Designing a minibinder for a PPOX class F420-dependent enzyme

The binder covers a surface of this actinomycete enzyme where nonpolar side chains on strands and loops lie among arginines, histidines and a lysine.

Target sequence: MTERSAADATTPRRRSTHRLPLGDPEVQEFWAERHLATLTTLTSDGRPHTVPVAPVLDADNGALRILASRRSRKVRNVTEAGDEPWVSVCQVDGRRWCTANGTAEVLTDDESVQHAEKVYAERFRVPRPNPERVVLFVTIDHLIGSL

Starting binder, 71 residues in three helices: VEIDVSEFDDDDRPALIALIFMQLALEDGDYEPVYALYKDEFDEVLKYLKKKGFKKAIALVNRFIEAVKKQ

The predicted pose of the binder on its target:
Amino acid sequence: MTERSAADATTPRRRSTHRLPLGDPEVQEFWAERHLATLTTLTSDGRPHTVPVAPVLDADNGALRILASRRSRKVRNVTEAGDEPWVSVCQVDGRRWCTANGTAEVLTDDESVQHAEKVYAERFRVPRPNPERVVLFVTIDHLIGSL
Amino acid sequence: VEIDVSEFDDDDRPALIALIFMQLALEDGDYEPVYALYKDEFDEVLKYLKKKGFKKAIALVNRFIEAVKKQ
Repeated sequence: MTERSAADATTPRRRSTHRLPLGDPEVQEFWAERHLATLTTLTSDGRPHTVPVAPVLDADNGALRILASRRSRKVRNVTEAGDEPWVSVCQVDGRRWCTANGTAEVLTDDESVQHAEKVYAERFRVPRPNPERVVLFVTIDHLIGSL
Repeated sequence: VEIDVSEFDDDDRPALIALIFMQLALEDGDYEPVYALYKDEFDEVLKYLKKKGFKKAIALVNRFIEAVKKQ
């Protein structure tokens, strides 16, 4: 076996799927870039509902914040499921991708919504006024992907 | 509105992605992330679709714009 072949066999491929540490600057930078992600929630009969979302990473609290309309299907899927259903948030940019798997809750208080609007504006833009706005707060269990 | 993906070539891919996102947002009922992404591009997207003769796609974009205005 050649030296190059031995190195290839023992060196993990950096683009293979594996768990990613939330504290990794490359992970945090990827989530700070202006990309849409997808959020997958489950309907009450167990079918997936996947839609584009604009998440904001809160690395210090291990969470994603997603601005949402209270009556949207994704919010109703979370509220109808009861205690903090499992959800998945996947952000893709070409060959780079990262999926945050975790549990979601809906925050409706003014302070939570105003904070989420502020951090959303820092990453994306000032959102349109929306009196139905709530926050999907995703507590991250783990990240997987390839950056 | 049903979009025939087979009508789109590689040059049409950015328009197709926008259409898929708009359709998904319409099904969800929350338009803001998709609207924010494309708000400065609707005229260009519609112009492109009109040049290509993509009538169903034009209807989808207009339906999305109207839904945003009502929200």

All structures and outcomes here are computed, with binding predicted from a model's assessment of the interface and never measured. Replacements are always in the binder, and their contact partners belong to the target. Each variant is compared with the parent sequence, the best design up to that point.

1. What do E32H and Q71W do? Glu32 in helix 2 forms a salt bridge with target Arg128, while the terminal Gln71 grazes target Ser69 and Arg128. Prediction: The variant binds worse. The model cannot place it reliably, so its contacts are unknown, though losing the acid beside Arg128 may contribute.

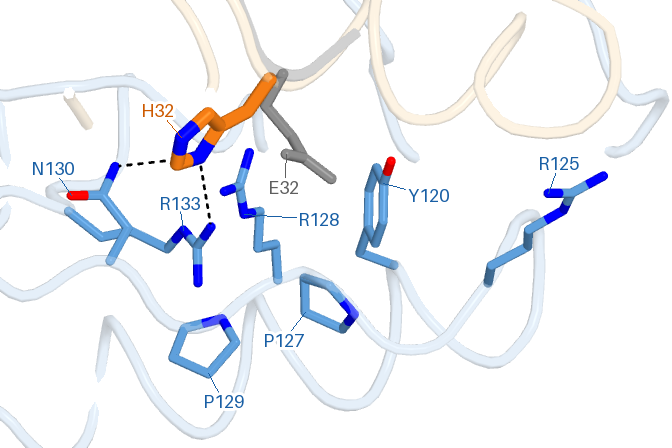
E32H near target Pro127, Arg128 and Arg133, with the old side chain gray, the new one orange and target residues blue. These views use one predicted model apiece and draw its polar contacts as dashes; only those that persist from model to model count as bonds in the text.

2. How do A36N and L37M fare? In helix 2, Ala36 rests against target Arg125, and Leu37 against target Leu36. Prediction: Binding is much stronger, and this variant becomes the parent sequence. Asn36 adds contact with target Tyr120 and hydrogen bonds to the backbone of Arg125 and Val126. Met37 spreads across target Arg34, His35, Leu36 and Phe124, and binder Asp40 gains a salt bridge to Arg125. Both replacements plausibly help, one by pairing with backbone groups and the other by covering more surface.

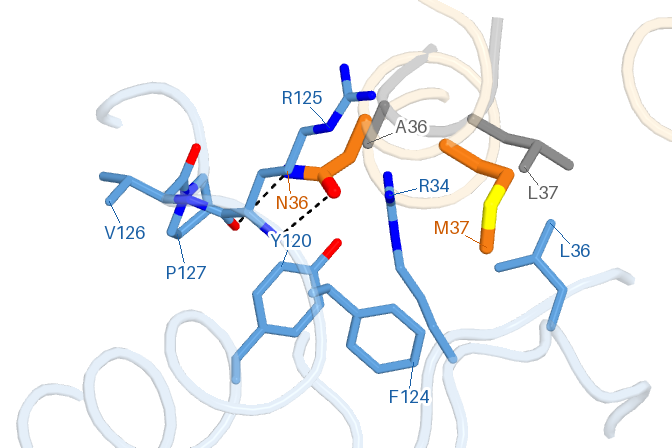
A36N and L37M with target Arg34, Leu36, Tyr120, Phe124, Arg125 and Val126.

3. What follows from L24P and D28E in helix 1? Leu24 lies on target Pro52. Asp28 contacts target Val51, hydrogen bonds to His49 and the backbone of Arg73 and Lys74, and pairs with the charge of Lys74. Prediction: This is a far poorer binder. Glu28 retains most of the polar contacts, but Pro24 hardly reaches Pro52. Proline may disturb the helix, and the longer acid may fit less snugly.

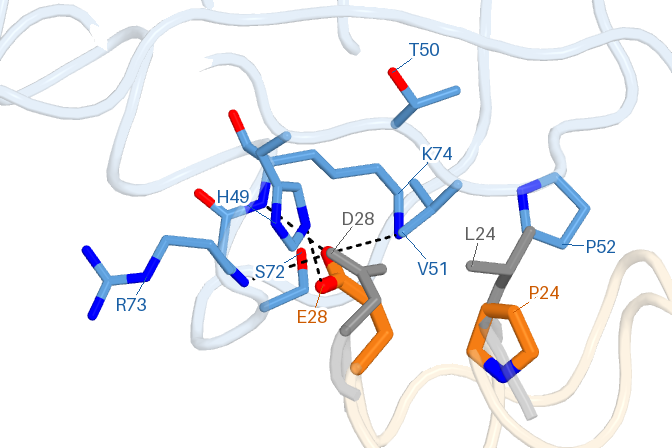
L24P and D28E with target His49, Val51, Pro52, Arg73 and Lys74.

4. What about P33V and M37R? Pro33 in helix 2 touches target Val53, and Met37 covers target Arg34, His35, Leu36 and Phe124. Prediction: The pair greatly destabilizes the complex. Val33 touches both Val53 and Ala54, but Arg37 keeps only Leu36, and binder Glu32 loses its salt bridge to Arg128. A positive charge probably suits this partly nonpolar, arginine-bordered patch poorly.

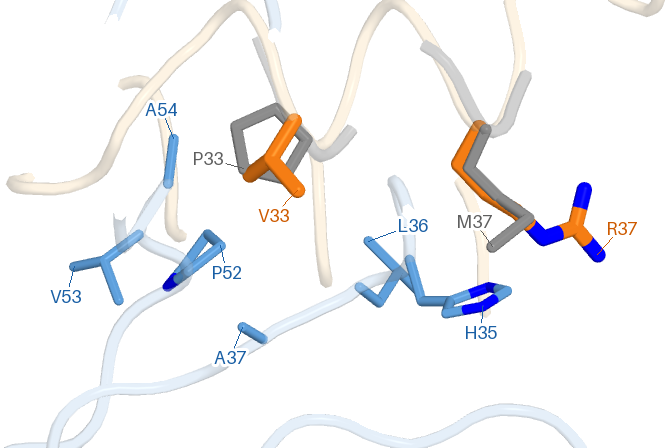
P33V and M37R near target Leu36, Val53 and Ala54, with the old binder laid onto the new pose.

5. How does L24Y with D28E compare? Leu24 sits on target Pro52, and Asp28 bonds to target His49, Arg73 and Lys74. Prediction: Binding is far weaker, and no dependable pose emerges. Proline is therefore not needed for a large loss. The shared D28E is a suspect, although tyrosine could also crowd the site.

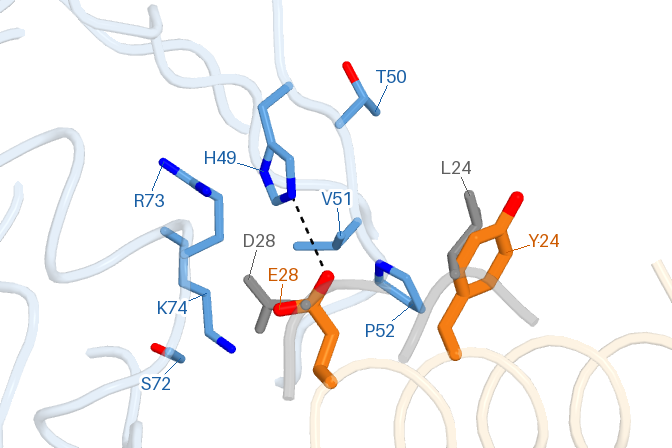
L24Y and D28E beside target His49, Pro52, Arg73 and Lys74.

6. What is the effect of A18I, K39I and V61L? Ala18 in helix 1 and Val61 in helix 3 have no lasting target contact, while Lys39 in helix 2 lies against the like-charged target Arg125. Prediction: The variant binds better, and all three replacements carry forward. Ile39 only brushes Arg125, and Ile18 and Leu61 stay off the interface. Binder Tyr38 now meets target Leu36, and Asn36 gains a backbone hydrogen bond with target Arg34. Relief of charge repulsion is a likely reason, though changes within the binder may count too.

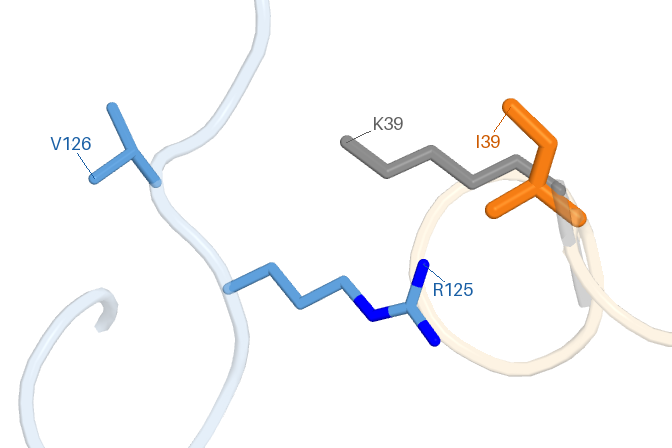
K39I next to target Arg125 and Val126.

7. What comes of A25S and M37F? Ala25 in helix 1 skims target Pro52, and Met37 spans target Arg34, His35, Leu36 and Phe124. Prediction: Together they enhance affinity, giving a new parent sequence. Ser25 remains marginal, and Phe37 has the same partners as methionine. Binder Ile39 settles against Arg125, while Asn36 loses its bond with Arg34. The rigid ring may fill the patch better, but its effect is not separated from that of serine.

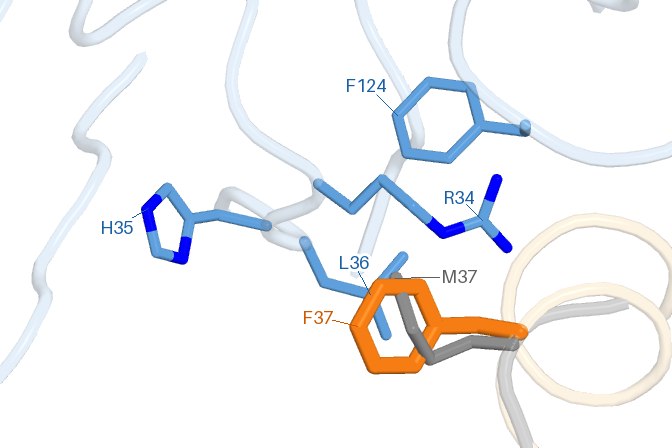
M37F among target Arg34, His35, Leu36 and Phe124.

8. How do D28N and F37L perform? Asp28 has a salt bridge to target Lys74 amid its hydrogen bonds, and Phe37 covers the patch around target Leu36 and Phe124. Prediction: The variant binds much worse and cannot be positioned with confidence. Leu37 was compatible with a pose in the starting design, which casts more suspicion on the lost charge at 28.

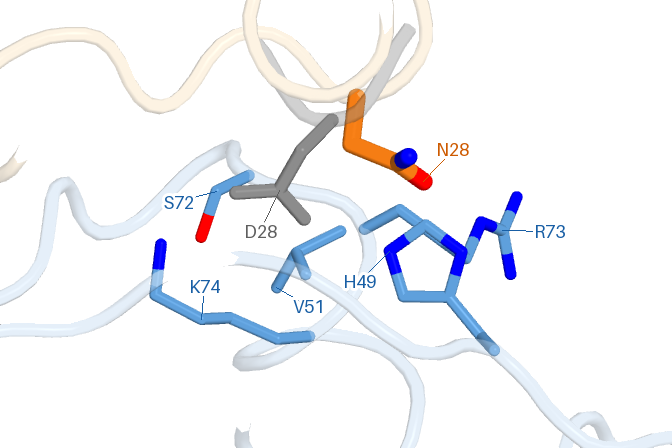
D28N near target His49, Arg73 and Lys74, with the variant laid onto the earlier design's pose.

9. What happens with F21I and Y38L? Phe21 in helix 1 bridges target Leu36 and Pro52, and Tyr38 in helix 2 also leans on Leu36. Prediction: Affinity falls sharply. Ile21 reaches only Pro52, Leu38 has no lasting contact, and binder Asn36 loses its bonds to the target backbone. Polar contacts appear elsewhere, but apparently cannot make up for the rings that covered Leu36.

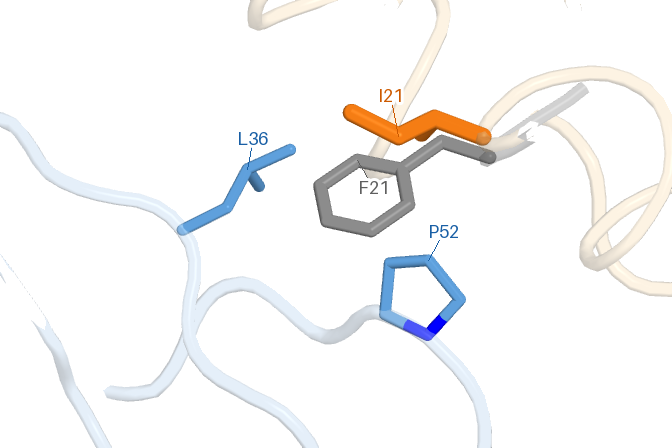
F21I with target Leu36 and Pro52.

10. What do E32Y, Y35E and V68Q bring? All three old residues lie against target Arg128. Glu32 also touches Pro127 and supplies a salt bridge, and Val68 in helix 3 offers a backbone hydrogen bond. Prediction: The complex is far less stable. Glu35 takes over the salt bridge and Tyr32 adds contact with target Tyr120, but Gln68 scarcely meets Arg128 and binder Asn36 loses its bonds to the target backbone. Charge pairing alone seems insufficient without the surrounding fit.

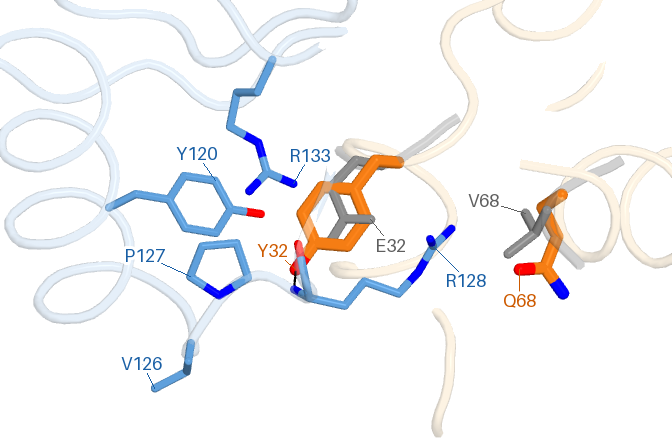
E32Y and V68Q around target Tyr120, Pro127 and Arg128.

11. How does the binder respond to L24A and D28S? Leu24 covers target Pro52, and Asp28 engages target His49, Arg73 and Lys74. Prediction: It binds far worse, with no trustworthy pose. Shortening both side chains probably removes nonpolar contact and a salt bridge at once.

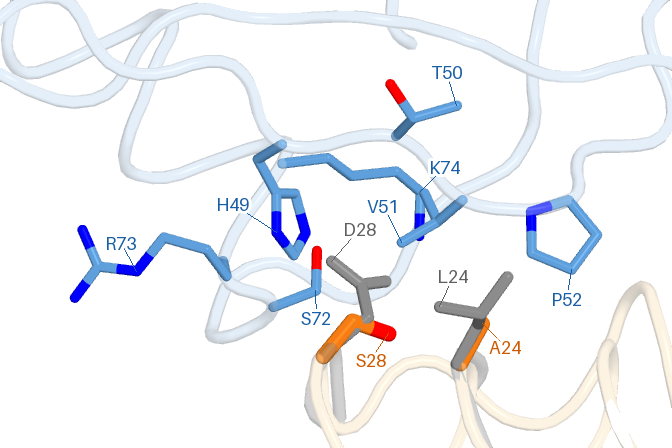
L24A and D28S near target His49, Pro52 and Lys74, with the variant laid onto the earlier design's pose.

12. What results from D30N and Y38H? Asp30, in the loop after helix 1, touches target Ala68, hydrogen bonds to the Ser69 backbone and forms a salt bridge with Lys74. Tyr38 rests on target Leu36. Prediction: This is a poorer binder. Asn30 hydrogen bonds to Ser69 and Lys74 but lacks the charge, His38 only grazes Leu36, and binder Ile39 slips off Arg125. Weaker charge pairing and reduced nonpolar contact could each contribute.

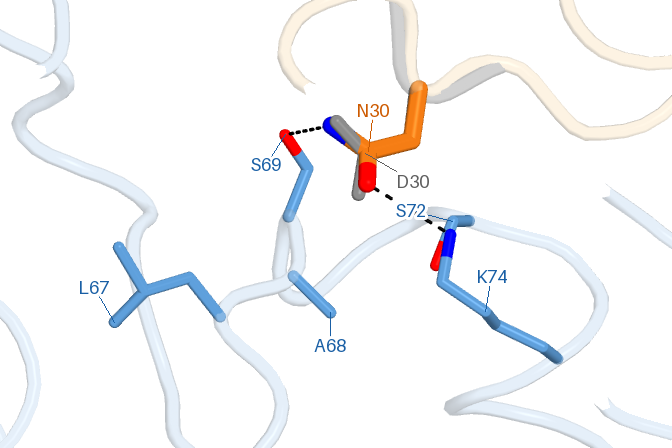
D30N with target Ala68, Ser69 and Lys74.

13. Where do L24N and N36D lead? Leu24 contacts target Pro52, while Asn36 lies against target Tyr120 and Arg125 and bonds to the backbone of Arg125 and Val126. Prediction: They strongly reduce affinity. Asn24 makes only glancing contacts, and Asp36 hydrogen bonds to Tyr120 but not to the backbone. Unlike asparagine, aspartate has no side-chain NH to donate to backbone carbonyls, which may outweigh its attraction to arginine.

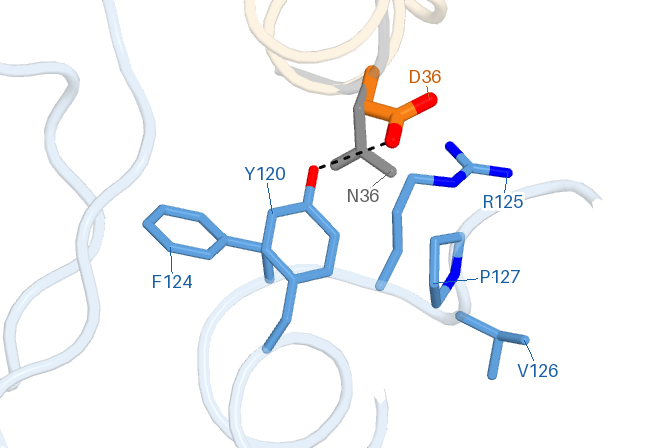
N36D with target Tyr120, Arg125 and Val126.

14. What is the result of F21Y, V68W and Q71T? Phe21 spans target Leu36 and Pro52, and both the Val68 backbone and Gln71 hydrogen bond to target Arg128. Prediction: Binding is essentially unchanged, and the parent sequence stays. The new residues preserve those contacts, and Thr71 adds a backbone bond with Arg128. Binder Glu32 loses some contact with Pro127 and Arg128 but gains a salt bridge to target Arg133, so gains and losses may cancel.

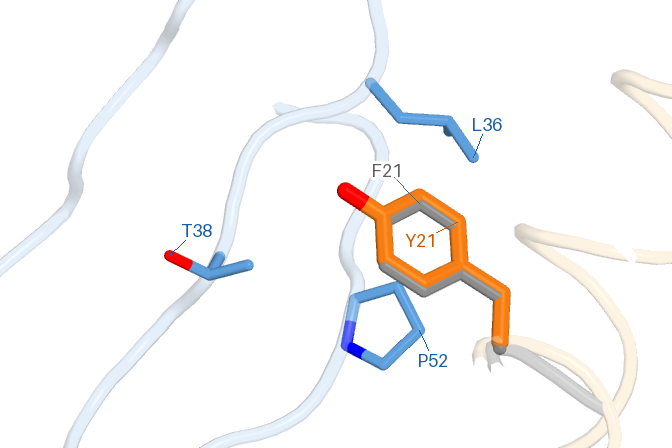
F21Y beside target Leu36, Thr38 and Pro52.

15. How do L24Y and E32H behave together? Leu24 lies against target Pro52, and Glu32 touches target Pro127 and pairs with Arg128. Prediction: The variant is a much poorer binder. Tyr24 makes only slight contact with Val51 and Pro52, His32 touches Arg128 and Asn130 without a salt bridge, and binder Asn36 shifts away from Tyr120 and Arg125. Both replacements also appeared in earlier variants that lost ground, so either could be responsible.

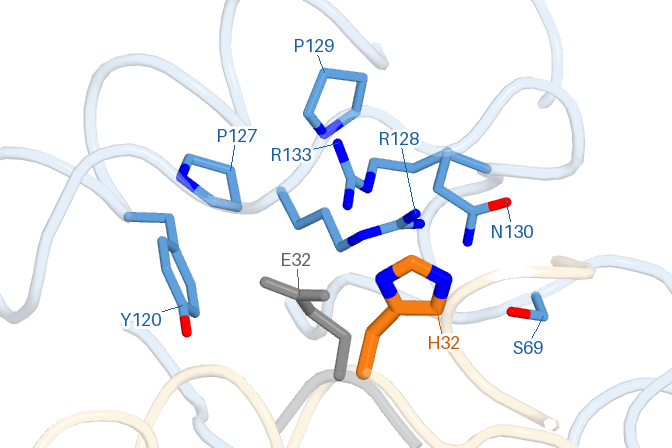
E32H near target Pro127, Arg128 and Asn130.

16. What changes with N36S, F37Q and I39V? Asn36 bonds to the backbone of target Arg125 and Val126, Phe37 covers target Arg34, His35, Leu36 and Phe124, and Ile39 rests on Arg125. Prediction: Binding is weaker. Ser36 bonds instead with Tyr120 and, through its backbone, Arg34. Gln37 bonds to Arg34 and touches Leu36 but leaves His35 and Phe124, while Val39 hardly reaches Arg125. The new hydrogen bonds seem not to repay what is lost.

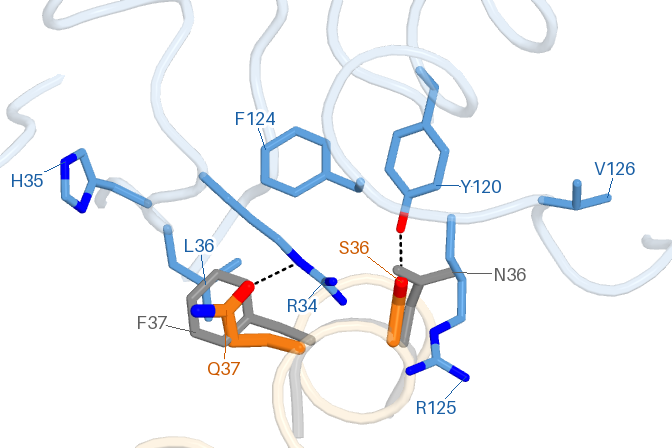
N36S and F37Q with target Arg34, Leu36, Tyr120, Phe124 and Arg125.

17. What do S25F and V34W do around target Pro52? Ser25 brushes it, and Val34 in helix 2 sits against it. Prediction: They greatly destabilize the complex, and the model finds no reliable arrangement. No contacts are available to explain this, but two large rings could overcrowd the space.

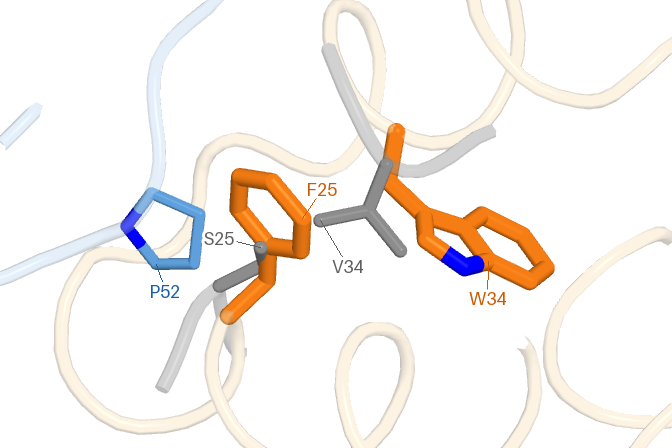
S25F and V34W by target Pro52.

18. How do F37W, Y38E and I39T fare? Phe37 spans target Arg34, His35, Leu36 and Phe124, Tyr38 touches Leu36, and Ile39 contacts target Arg125. Prediction: The variant binds far worse. Trp37 keeps only Arg34, while Glu38 and Thr39 just skim Arg34 and Arg125, respectively. Tryptophan may be too large here, and the polar replacements probably give up useful nonpolar contact.

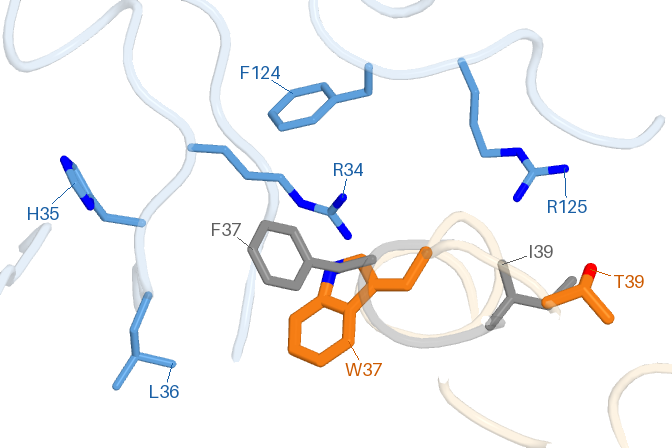
F37W and I39T with target Arg34, Leu36, Phe124 and Arg125.

The best design is variant 7, which carries A18I, A25S, A36N, L37F, K39I and V61L relative to the start. It is predicted to bind far better than the starting binder, and its interface is modelled with confidence.

Final sequence: VEIDVSEFDDDDRPALIILIFMQLSLEDGDYEPVYNFYIDEFDEVLKYLKKKGFKKAIALLNRFIEAVKKQ

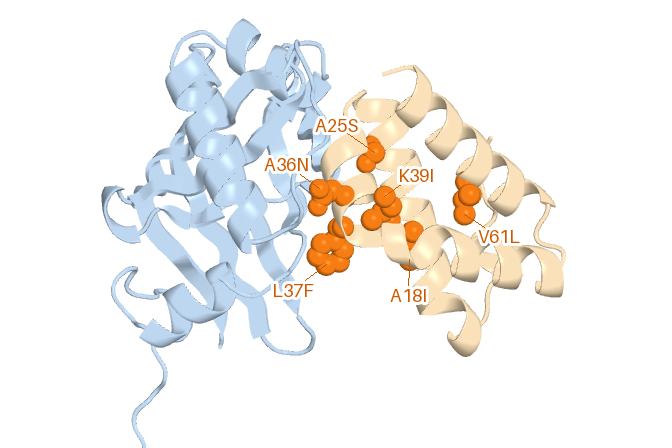
The whole final complex, with the target pale blue, the binder pale orange and side chains that differ from the start as orange spheres.

Every variant combines replacements, so preferences at single positions remain inferences. The predictions favor acids facing the target's basic residues: binder Asp28 and Asp30 at Lys74, Glu32 at Arg128 and Asp40 at Arg125. At 36 they favor asparagine, which can bond to the backbone of target Arg125 and Val126. They also favor close nonpolar coverage, with binder Phe37 over target Leu36 and Phe124, aromatic rings at 21 and 38 against Leu36, Leu24 and Val34 on Pro52, and Ile39 beside Arg125. Binder Tyr35 and Val68 flank target Arg128, though 68 appears to tolerate a larger nonpolar group.

The predictions argue against positive charge at 37 or 39, lengthening or neutralizing Asp28, removing the acid at 30 or 32, replacing Leu24, adding bulky rings at 25 and 34, and trading nonpolar contact at 37 to 39 for polar side chains.